# A nanobody against a Micrarchaeota DUF357 protein

The target is a DUF357 domain-containing protein from a Micrarchaeota archaeon: MQKSRAEKSLKKLYSRIDDSKSLGHHSRYPDVFNLAMQYAGDAAYYFKKEDYFSSFGCSDYAYGLLDALLILEGKKGDFPE

The starting nanobody, numbered sequentially along its chain: QVQLQESGGGLVQSGGSLRLSCAASRNIISGLVLGWYRQAPGNQRELVASIDRDGITNYVDSVKGRFTISRDIAENTVYLQMNSLNPEDTAVYYCKGSYDVRDWSYSYWGKGTQVTVSS

Modelled complex:
Amino acid sequence: MQKSRAEKSLKKLYSRIDDSKSLGHHSRYPDVFNLAMQYAGDAAYYFKKEDYFSSFGCSDYAYGLLDALLILEGKKGDFPE
Amino acid sequence: QVQLQESGGGLVQSGGSLRLSCAASRNIISGLVLGWYRQAPGNQRELVASIDRDGITNYVDSVKGRFTISRDIAENTVYLQMNSLNPEDTAVYYCKGSYDVRDWSYSYWGKGTQVTVSS
């Protein structure tokens, strides 16, 4: 149950990372992008350790950070979930 | 912004020791794969030692038994203890930190510190 939720969250996050990089967010918003990447790394690490609760929390937070960049630039509608 | 700053380089006689330090500007090293790299004139930058998030270390064969990588998470610092130095260890030493995210590595580099070993 928790594994399935954590896995789905990681897959969504990876897709959103691709979206964010294609828009150049890593250059324009380096502080936010780097923070999202820290949490993405933590999410993957906790998933590997079978700590799915922590993995989910980290991936959900990272996703939110990148989603906010889309909203800020008016791009949210171009990159649905 | 994350900044990595090396220190501890200098001139040392063959057979001597040096300890390099790399301080991060933010409290983040527990989430990074950390490494020391070196570049001698005319050569490509090469990995010397690494330590992953689990504390697992790896060394290039030429430094095994002589160099030790370690970290102090509380002090936000990674170290390279270099013993039994020889002239072939002369290089600029760089600190690197990276995130592993799927197939990507997102990394920070220090500016480097010179190590010179005289015969």
């Amino acid at each position: 149950m928790q594994k399935s939720r954590a896995e789905k969250s990681l897959k969504k996050l990876y897709s959103r990372i691709d979206d964010s990089k294609s828009l150049g967010h890593h250059s324009r918003y380096p502080d936010v992008f780097n923070l999202a990447m820290q949490y993405a790394g933590d999410a993957a690490y906790y998933f590997k350790k079978e700590d799915y609760f922590s993995s989910f929390g980290c991936s959900d937070y990272a996703y939110g950070l990148l989603d906010a960049l889309l909203i800020l630039e008016g791009k949210k509608g171009d990159f649905p979930e | 912004q994350v900044q990595l700053q090396e220190s501890g380089g200098g001139l040392v006689q063959s057979g001597g020791s040096l300890r390099l330090s790399c301080a991060a500007s933010r409290n983040i090293i527990s989430g990074l794969v950390l490494g020391w790299y070196r570049q001698a004139p005319g050569n490509q930058r090469e990995l010397v030692a690494s330590i992953d998030r689990d504390g697992i270390t790896n060394y290039v064969d030429s430094v095994k038994g002589r160099f030790t990588i370690s970290r102090d998470i509380a002090e936000n610092t990674v170290y390279l203890q270099m013993n039994s130095l020889n002239p072939e260890d002369t290089a600029v030493y760089y600190c690197k930190g990276s995130y592993d995210v799927r197939d990507w590595s997102y990394s920070y580099w220090g500016k480097g510190t010179q190590v010179t070993v005289s015969s």

All structures and outcomes here are computed predictions, not measurements.

## 1. Asp54Arg/Tyr99Phe/Tyr108Asn

With Asp54Arg/Tyr99Phe/Tyr108Asn, association is predicted to be disfavored relative to the starting design, which remains the baseline. In CDR2, Asp54 hydrogen-bonds to target Tyr45 and forms a salt bridge with Lys49, which arginine could repel. In CDR3, Tyr99 rests on target Gln38 and Tyr108 grazes Asn34. The variant has no reliable pose, so its contacts are unknown.

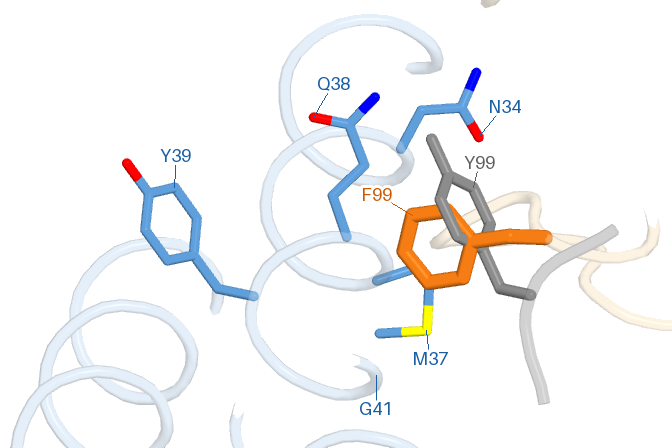
Tyr99Phe overlaid on the baseline pose near target Met37 and Gln38, with the old side chain gray, the new one orange and target residues blue. Only one of the repeated predictions is pictured each time, with dashes for its possible hydrogen bonds; a bond that most other predictions lack is treated as absent in the text.

## 2. Arg53Gly/Asp54Thr

Arg53Gly/Asp54Thr is flagged for a predicted loss of affinity. Arg53 of CDR2 pairs with target Asp42, hydrogen-bonds to the Gly41 backbone and lies against Tyr45. No dependable pose emerges, plausibly because the two mutations remove both CDR2 salt bridges.

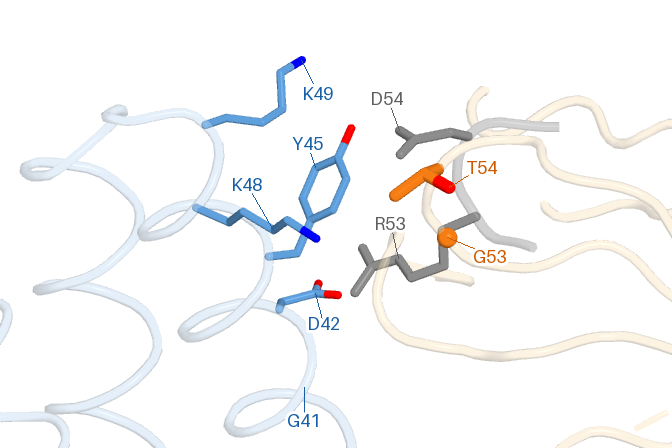
Arg53Gly/Asp54Thr beside target Asp42, Tyr45 and Lys49.

## 3. Gly31Asp/Tyr99Asn/Val101Phe

Modelled engagement by the Gly31Asp/Tyr99Asn/Val101Phe variant wanes, and its placement is uncertain. Each mutation carries a risk. CDR1 gains a negative charge where Gly31 brushes target Asp42, position 99 loses the ring that meets Gln38, and phenylalanine may be too bulky for the place of Val101 against Ala40.

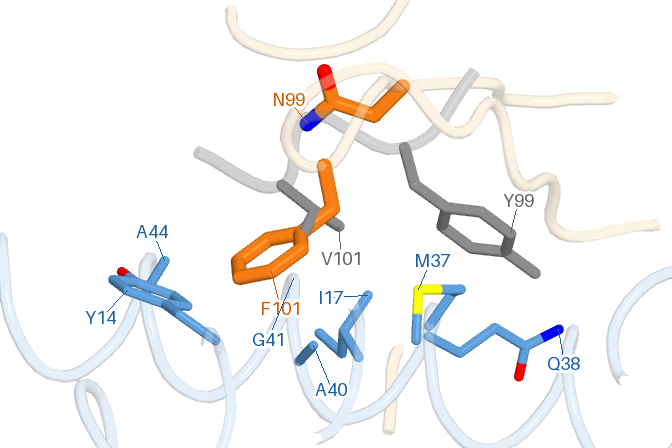
Val101Phe and Tyr99Asn near target Met37, Gln38 and Ala40.

## 4. Gly31Phe/Arg53Pro

Of the baseline and Gly31Phe/Arg53Pro, the better predicted binder is the baseline. Proline cannot form the salt bridge to target Asp42 and may distort CDR2, while phenylalanine could crowd the same aspartate. Without a trustworthy pose, both explanations remain conjecture.

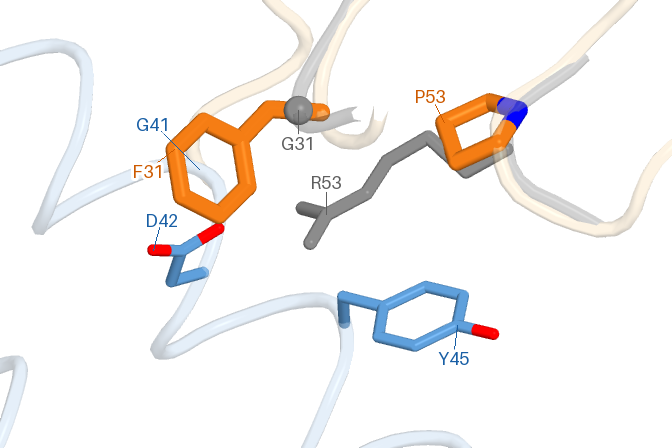
Arg53Pro and Gly31Phe overlaid on the baseline pose near target Gly41, Asp42 and Tyr45.

## 5. Asn27Leu/Ile28Ser

The complex with Asn27Leu/Ile28Ser is predicted to be tighter, and this variant becomes the baseline. Neither new CDR1 residue touches the target consistently, and the faint contact of Ile28 with target Gln38 disappears. The effect seems indirect. Binder Tyr106 moves from target Asn34 onto nonpolar Phe33 and Met37, binder Tyr108 takes up a hydrogen bond to Asn34, and binder Trp104 leaves target Lys21.

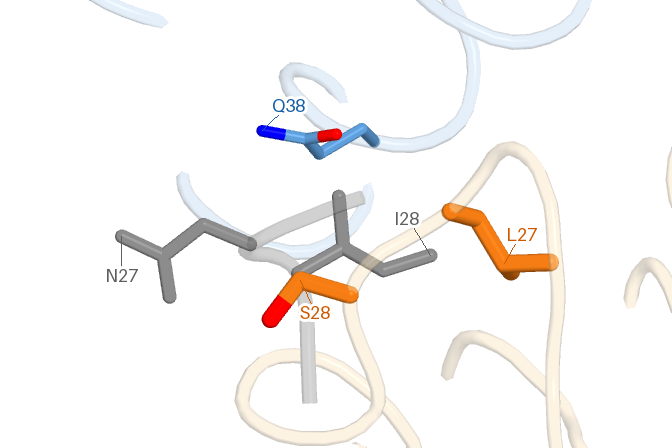
Ile28Ser and Asn27Leu near target Gln38.

## 6. Arg53Met/Arg102Asn/Tyr106Phe

With Arg53Met/Arg102Asn/Tyr106Phe, predicted association is strongly disfavored, and no credible pose is found. Arg102 of CDR3 lies on target Tyr14 and pairs with Asp18. Losing that salt bridge together with the one from Arg53 to target Asp42 probably matters more than removing a hydroxyl from the ring against target Phe33 and Met37.

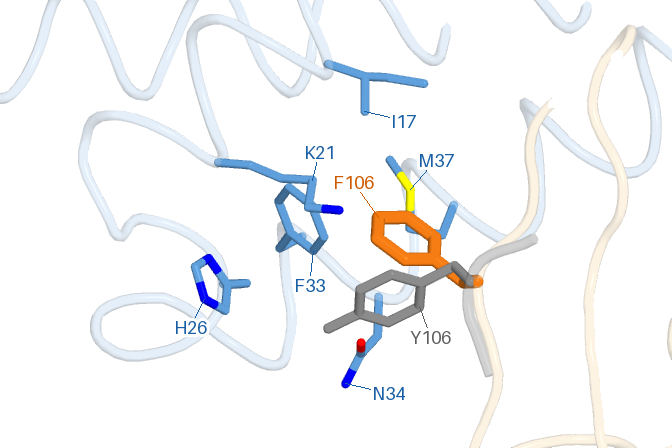
Tyr106Phe overlaid on the baseline pose near target Phe33, Asn34 and Met37.

## 7. Tyr99Asn/Arg102Leu

Tyr99Asn/Arg102Leu is flagged for a predicted drop in affinity. Tyr99 spans target Met37, Gln38 and Gly41, whereas the smaller asparagine reaches only Gly41. Leu102 gives up target Tyr14 and Asp18 for Phe47, and Val101 picks up target Ala44. These new contacts apparently do not repay the lost ring and charge.

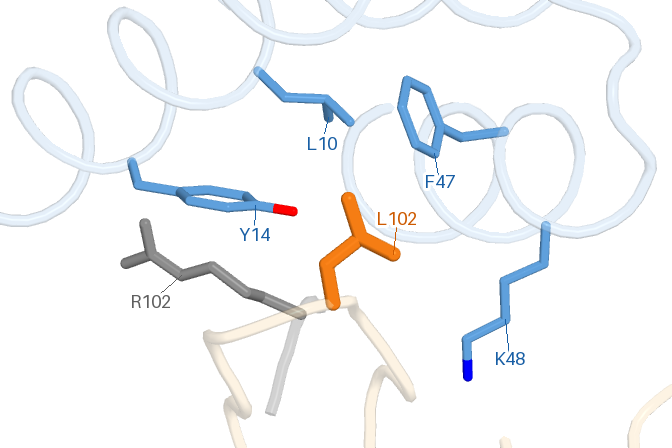
Arg102Leu near target Tyr14 and Phe47, with the baseline binder overlaid on the new pose.

## 8. Asp100Glu/Trp104Met/Tyr106Phe

Modelled engagement by the Asp100Glu/Trp104Met/Tyr106Phe variant intensifies greatly, making it the new baseline. Within CDR3, flexible Met104 lies against target Lys21, whereas tryptophan met Ile17. Phe106 keeps target Met37 but leaves Phe33, and position 100 stays peripheral.

Elsewhere, Leu27 settles on target Gln38 and Val101 shifts from target Tyr14 to Met37. The hydrogen bonds from Arg53 to target Gly41 and from Tyr108 to target Asn34 disappear. Better nonpolar packing may outweigh them, though no single mutation can be credited.

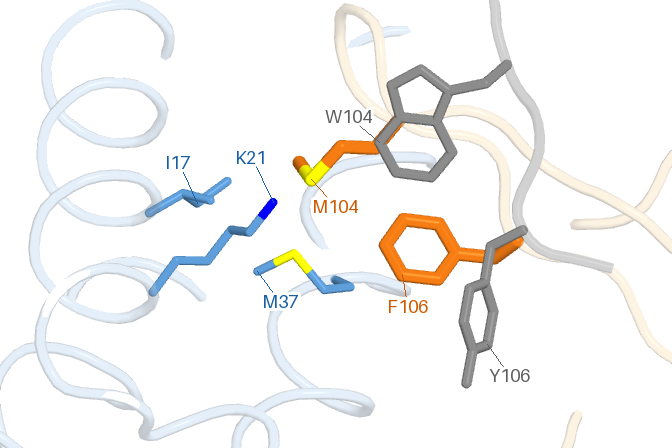
Tyr106Phe and Trp104Met near target Ile17, Lys21 and Met37, with the previous binder overlaid on the new pose.

## 9. Phe106Leu/Tyr108Phe

Of the baseline and Phe106Leu/Tyr108Phe, the better predicted binder is the baseline, by a wide margin. Leu106 still meets target Met37, and position 108 merely trades a glancing contact with target Gln38 for one with Asn34. A flat ring may suit the methionine better than a branched chain, but the contacts do not explain so large a loss.

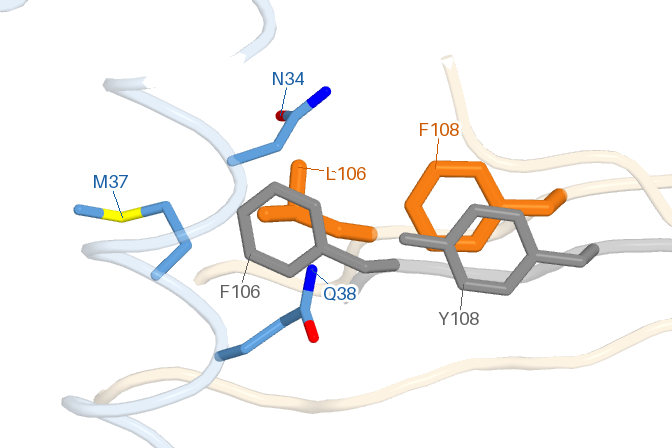
Phe106Leu/Tyr108Phe beside target Asn34, Met37 and Gln38.

## 10. Leu27Ile/Tyr108Trp

The complex with Leu27Ile/Tyr108Trp is predicted to be looser. Isoleucine preserves the packing on target Gln38, and Trp108 only skims target Asn34. The Ser28 backbone even gains a hydrogen bond to Gln38, and Met104 reaches target Ile17. These additions leave the decline unexplained.

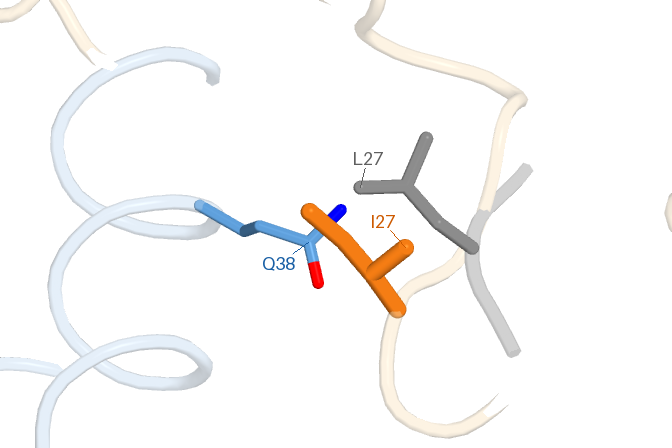
Leu27Ile against target Gln38.

## 11. Val33Thr/Tyr99Phe

With Val33Thr/Tyr99Phe, association is predicted to be favored, and both mutations join the baseline. Position 33 in CDR1 has no lasting target contact before or after. Phe99 covers target Met37 and Gln38 as tyrosine did, so the contacts do not explain the gain, although the hydroxyl appears dispensable. In hindsight, Tyr99Phe seems an unlikely cause of the first variant's decline.

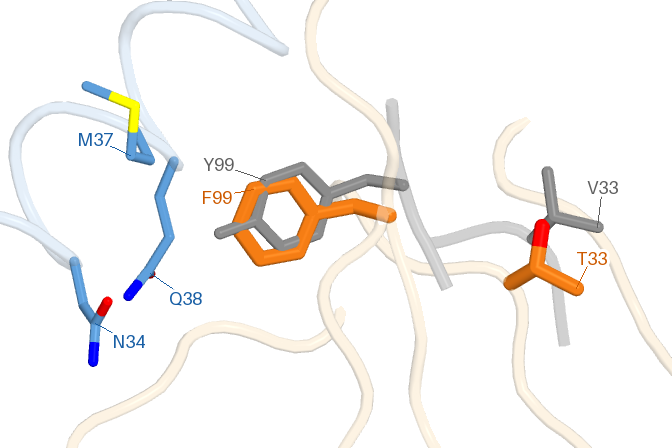
Tyr99Phe and Val33Thr, shown with target Asn34, Met37 and Gln38.

## 12. Arg53Glu/Asp54Tyr

Arg53Glu/Asp54Tyr is flagged for a large predicted loss of affinity, with no reliable pose. Glutamate would confront target Asp42 with a like charge, and tyrosine cannot replace the salt bridge to target Lys49. The result suggests that CDR2 needs charges complementary to this patch.

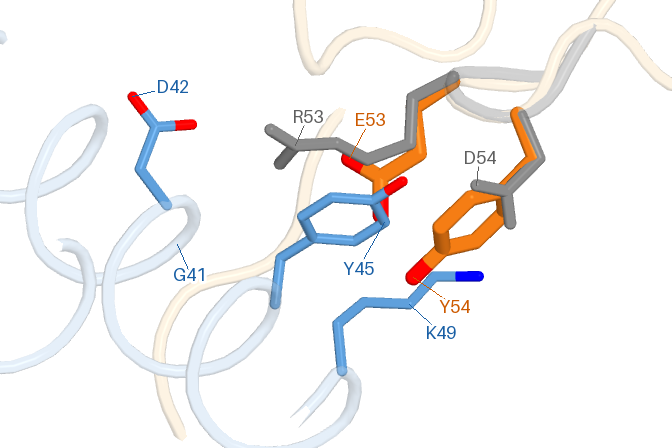
Arg53Glu/Asp54Tyr overlaid on the baseline pose near target Asp42, Tyr45 and Lys49.

## 13. Val101Thr/Arg102Val

Modelled engagement by the Val101Thr/Arg102Val variant wanes sharply. Thr101 keeps target Ala40 but exchanges Met37 for Tyr14, and both it and the Val102 backbone hydrogen-bond to that tyrosine. The salt bridge to target Asp18 is gone, as is the contact of Met104 with target Lys21. The new hydrogen bonds seem poor substitutes for the ion pair and nonpolar packing.

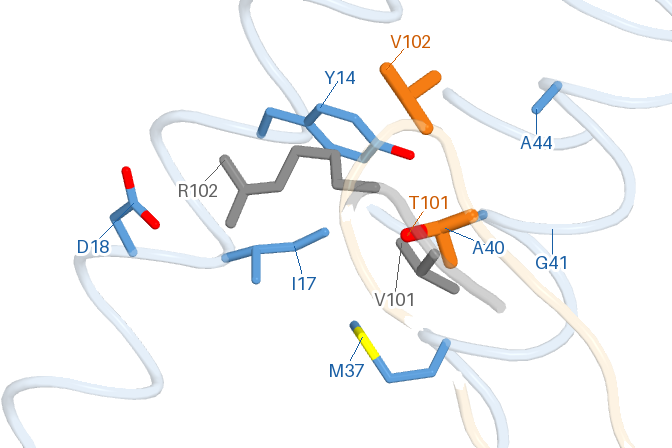
Val101Thr/Arg102Val near target Tyr14, Asp18, Met37 and Ala40.

## 14. Arg53Tyr/Tyr108Trp

Of the baseline and Arg53Tyr/Tyr108Trp, the baseline is predicted to bind far better. The variant cannot be placed with confidence. Tyr53 might still lie against target Tyr45, but it offers Asp42 no countercharge. Tyr108 only brushes target Asn34, yet Trp108 also appeared in variant 10 and may share responsibility.

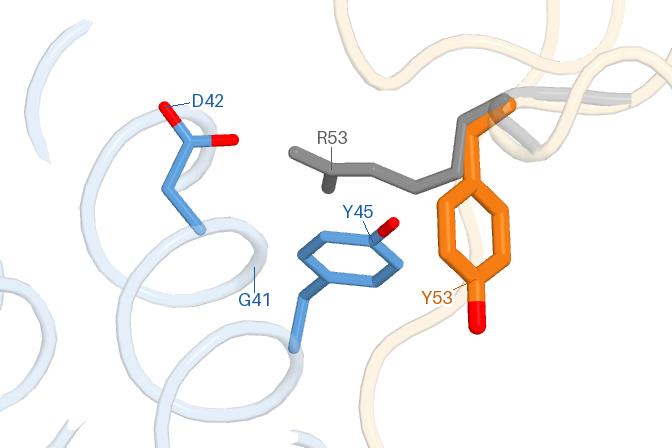
Arg53Tyr overlaid on the baseline pose near target Gly41, Asp42 and Tyr45.

## 15. Leu27Ile/Phe99Ser/Phe106Met

The complex with Leu27Ile/Phe99Ser/Phe106Met is predicted to be much looser. Ile27 and Met106 retain their contacts with target Gln38 and Met37, respectively. Little Ser99 loses both of those residues, and Val101 also leaves Met37. Stripping the cover from this methionine is a likely cause.

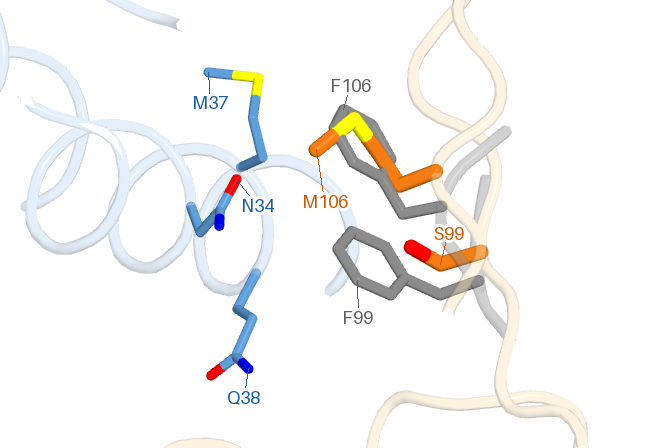
Phe106Met and Phe99Ser beside target Asn34, Met37 and Gln38.

## 16. Arg102Met/Tyr108Gln

With Arg102Met/Tyr108Gln, predicted association is disfavored. Met102 keeps target Tyr14 and adds Ile17, but cannot pair with Asp18. Gln108 loses the light touch on target Asn34. Here too, nonpolar contact at 102 seems not to replace the charge, though the second mutation may contribute.

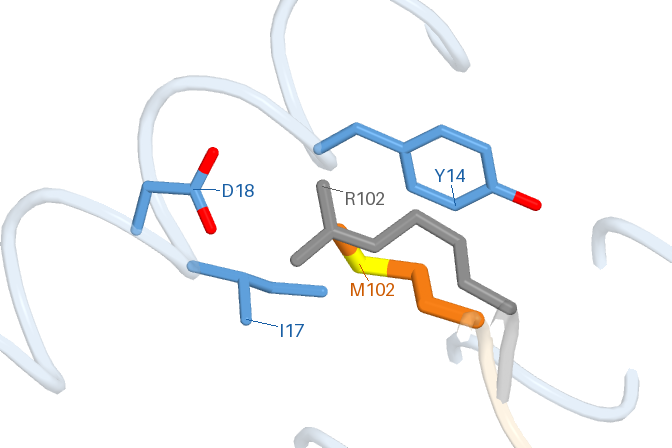
Arg102Met near target Tyr14, Ile17 and Asp18.

## What the predictions favor

The best design is variant 11, which carries Asn27Leu/Ile28Ser/Val33Thr/Tyr99Phe/Asp100Glu/Trp104Met/Tyr106Phe. It has a confidently modelled interface and is predicted to bind far better than the starting nanobody.

Its sequence is: QVQLQESGGGLVQSGGSLRLSCAASRLSISGLTLGWYRQAPGNQRELVASIDRDGITNYVDSVKGRFTISRDIAENTVYLQMNSLNPEDTAVYYCKGSFEVRDMSFSYWGKGTQVTVSS

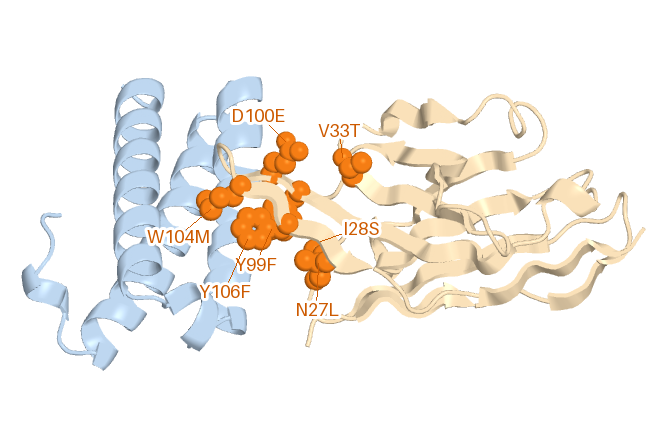
The final complex, with the target pale blue, the binder pale orange and side chains that differ from the start as orange spheres.

On this helical target surface, the predictions favor a nonpolar center flanked by matched charges. The center is target Met37, covered by the binder's Phe99, Val101 and Phe106, with Val101 also meeting Ala40. Rings at 99 and 106 and a compact hydrophobic residue at 101 appear to suit it. Leu27 adds packing on target Gln38, and Met104 on target Lys21.

Three salt bridges frame this patch: binder Arg53 to target Asp42, binder Asp54 to target Lys49, and binder Arg102 to target Asp18. The first two binder residues also lie against target Tyr45, and the third against Tyr14.

The predictions discourage removing or reversing these charges, putting small polar residues at 99, and replacing the ring at 106 with a nonaromatic chain. Every variant that replaces Tyr108 also fares worse, despite its marginal contact in the final design. Because all mutations were tested in combination, these preferences for individual positions remain inferences.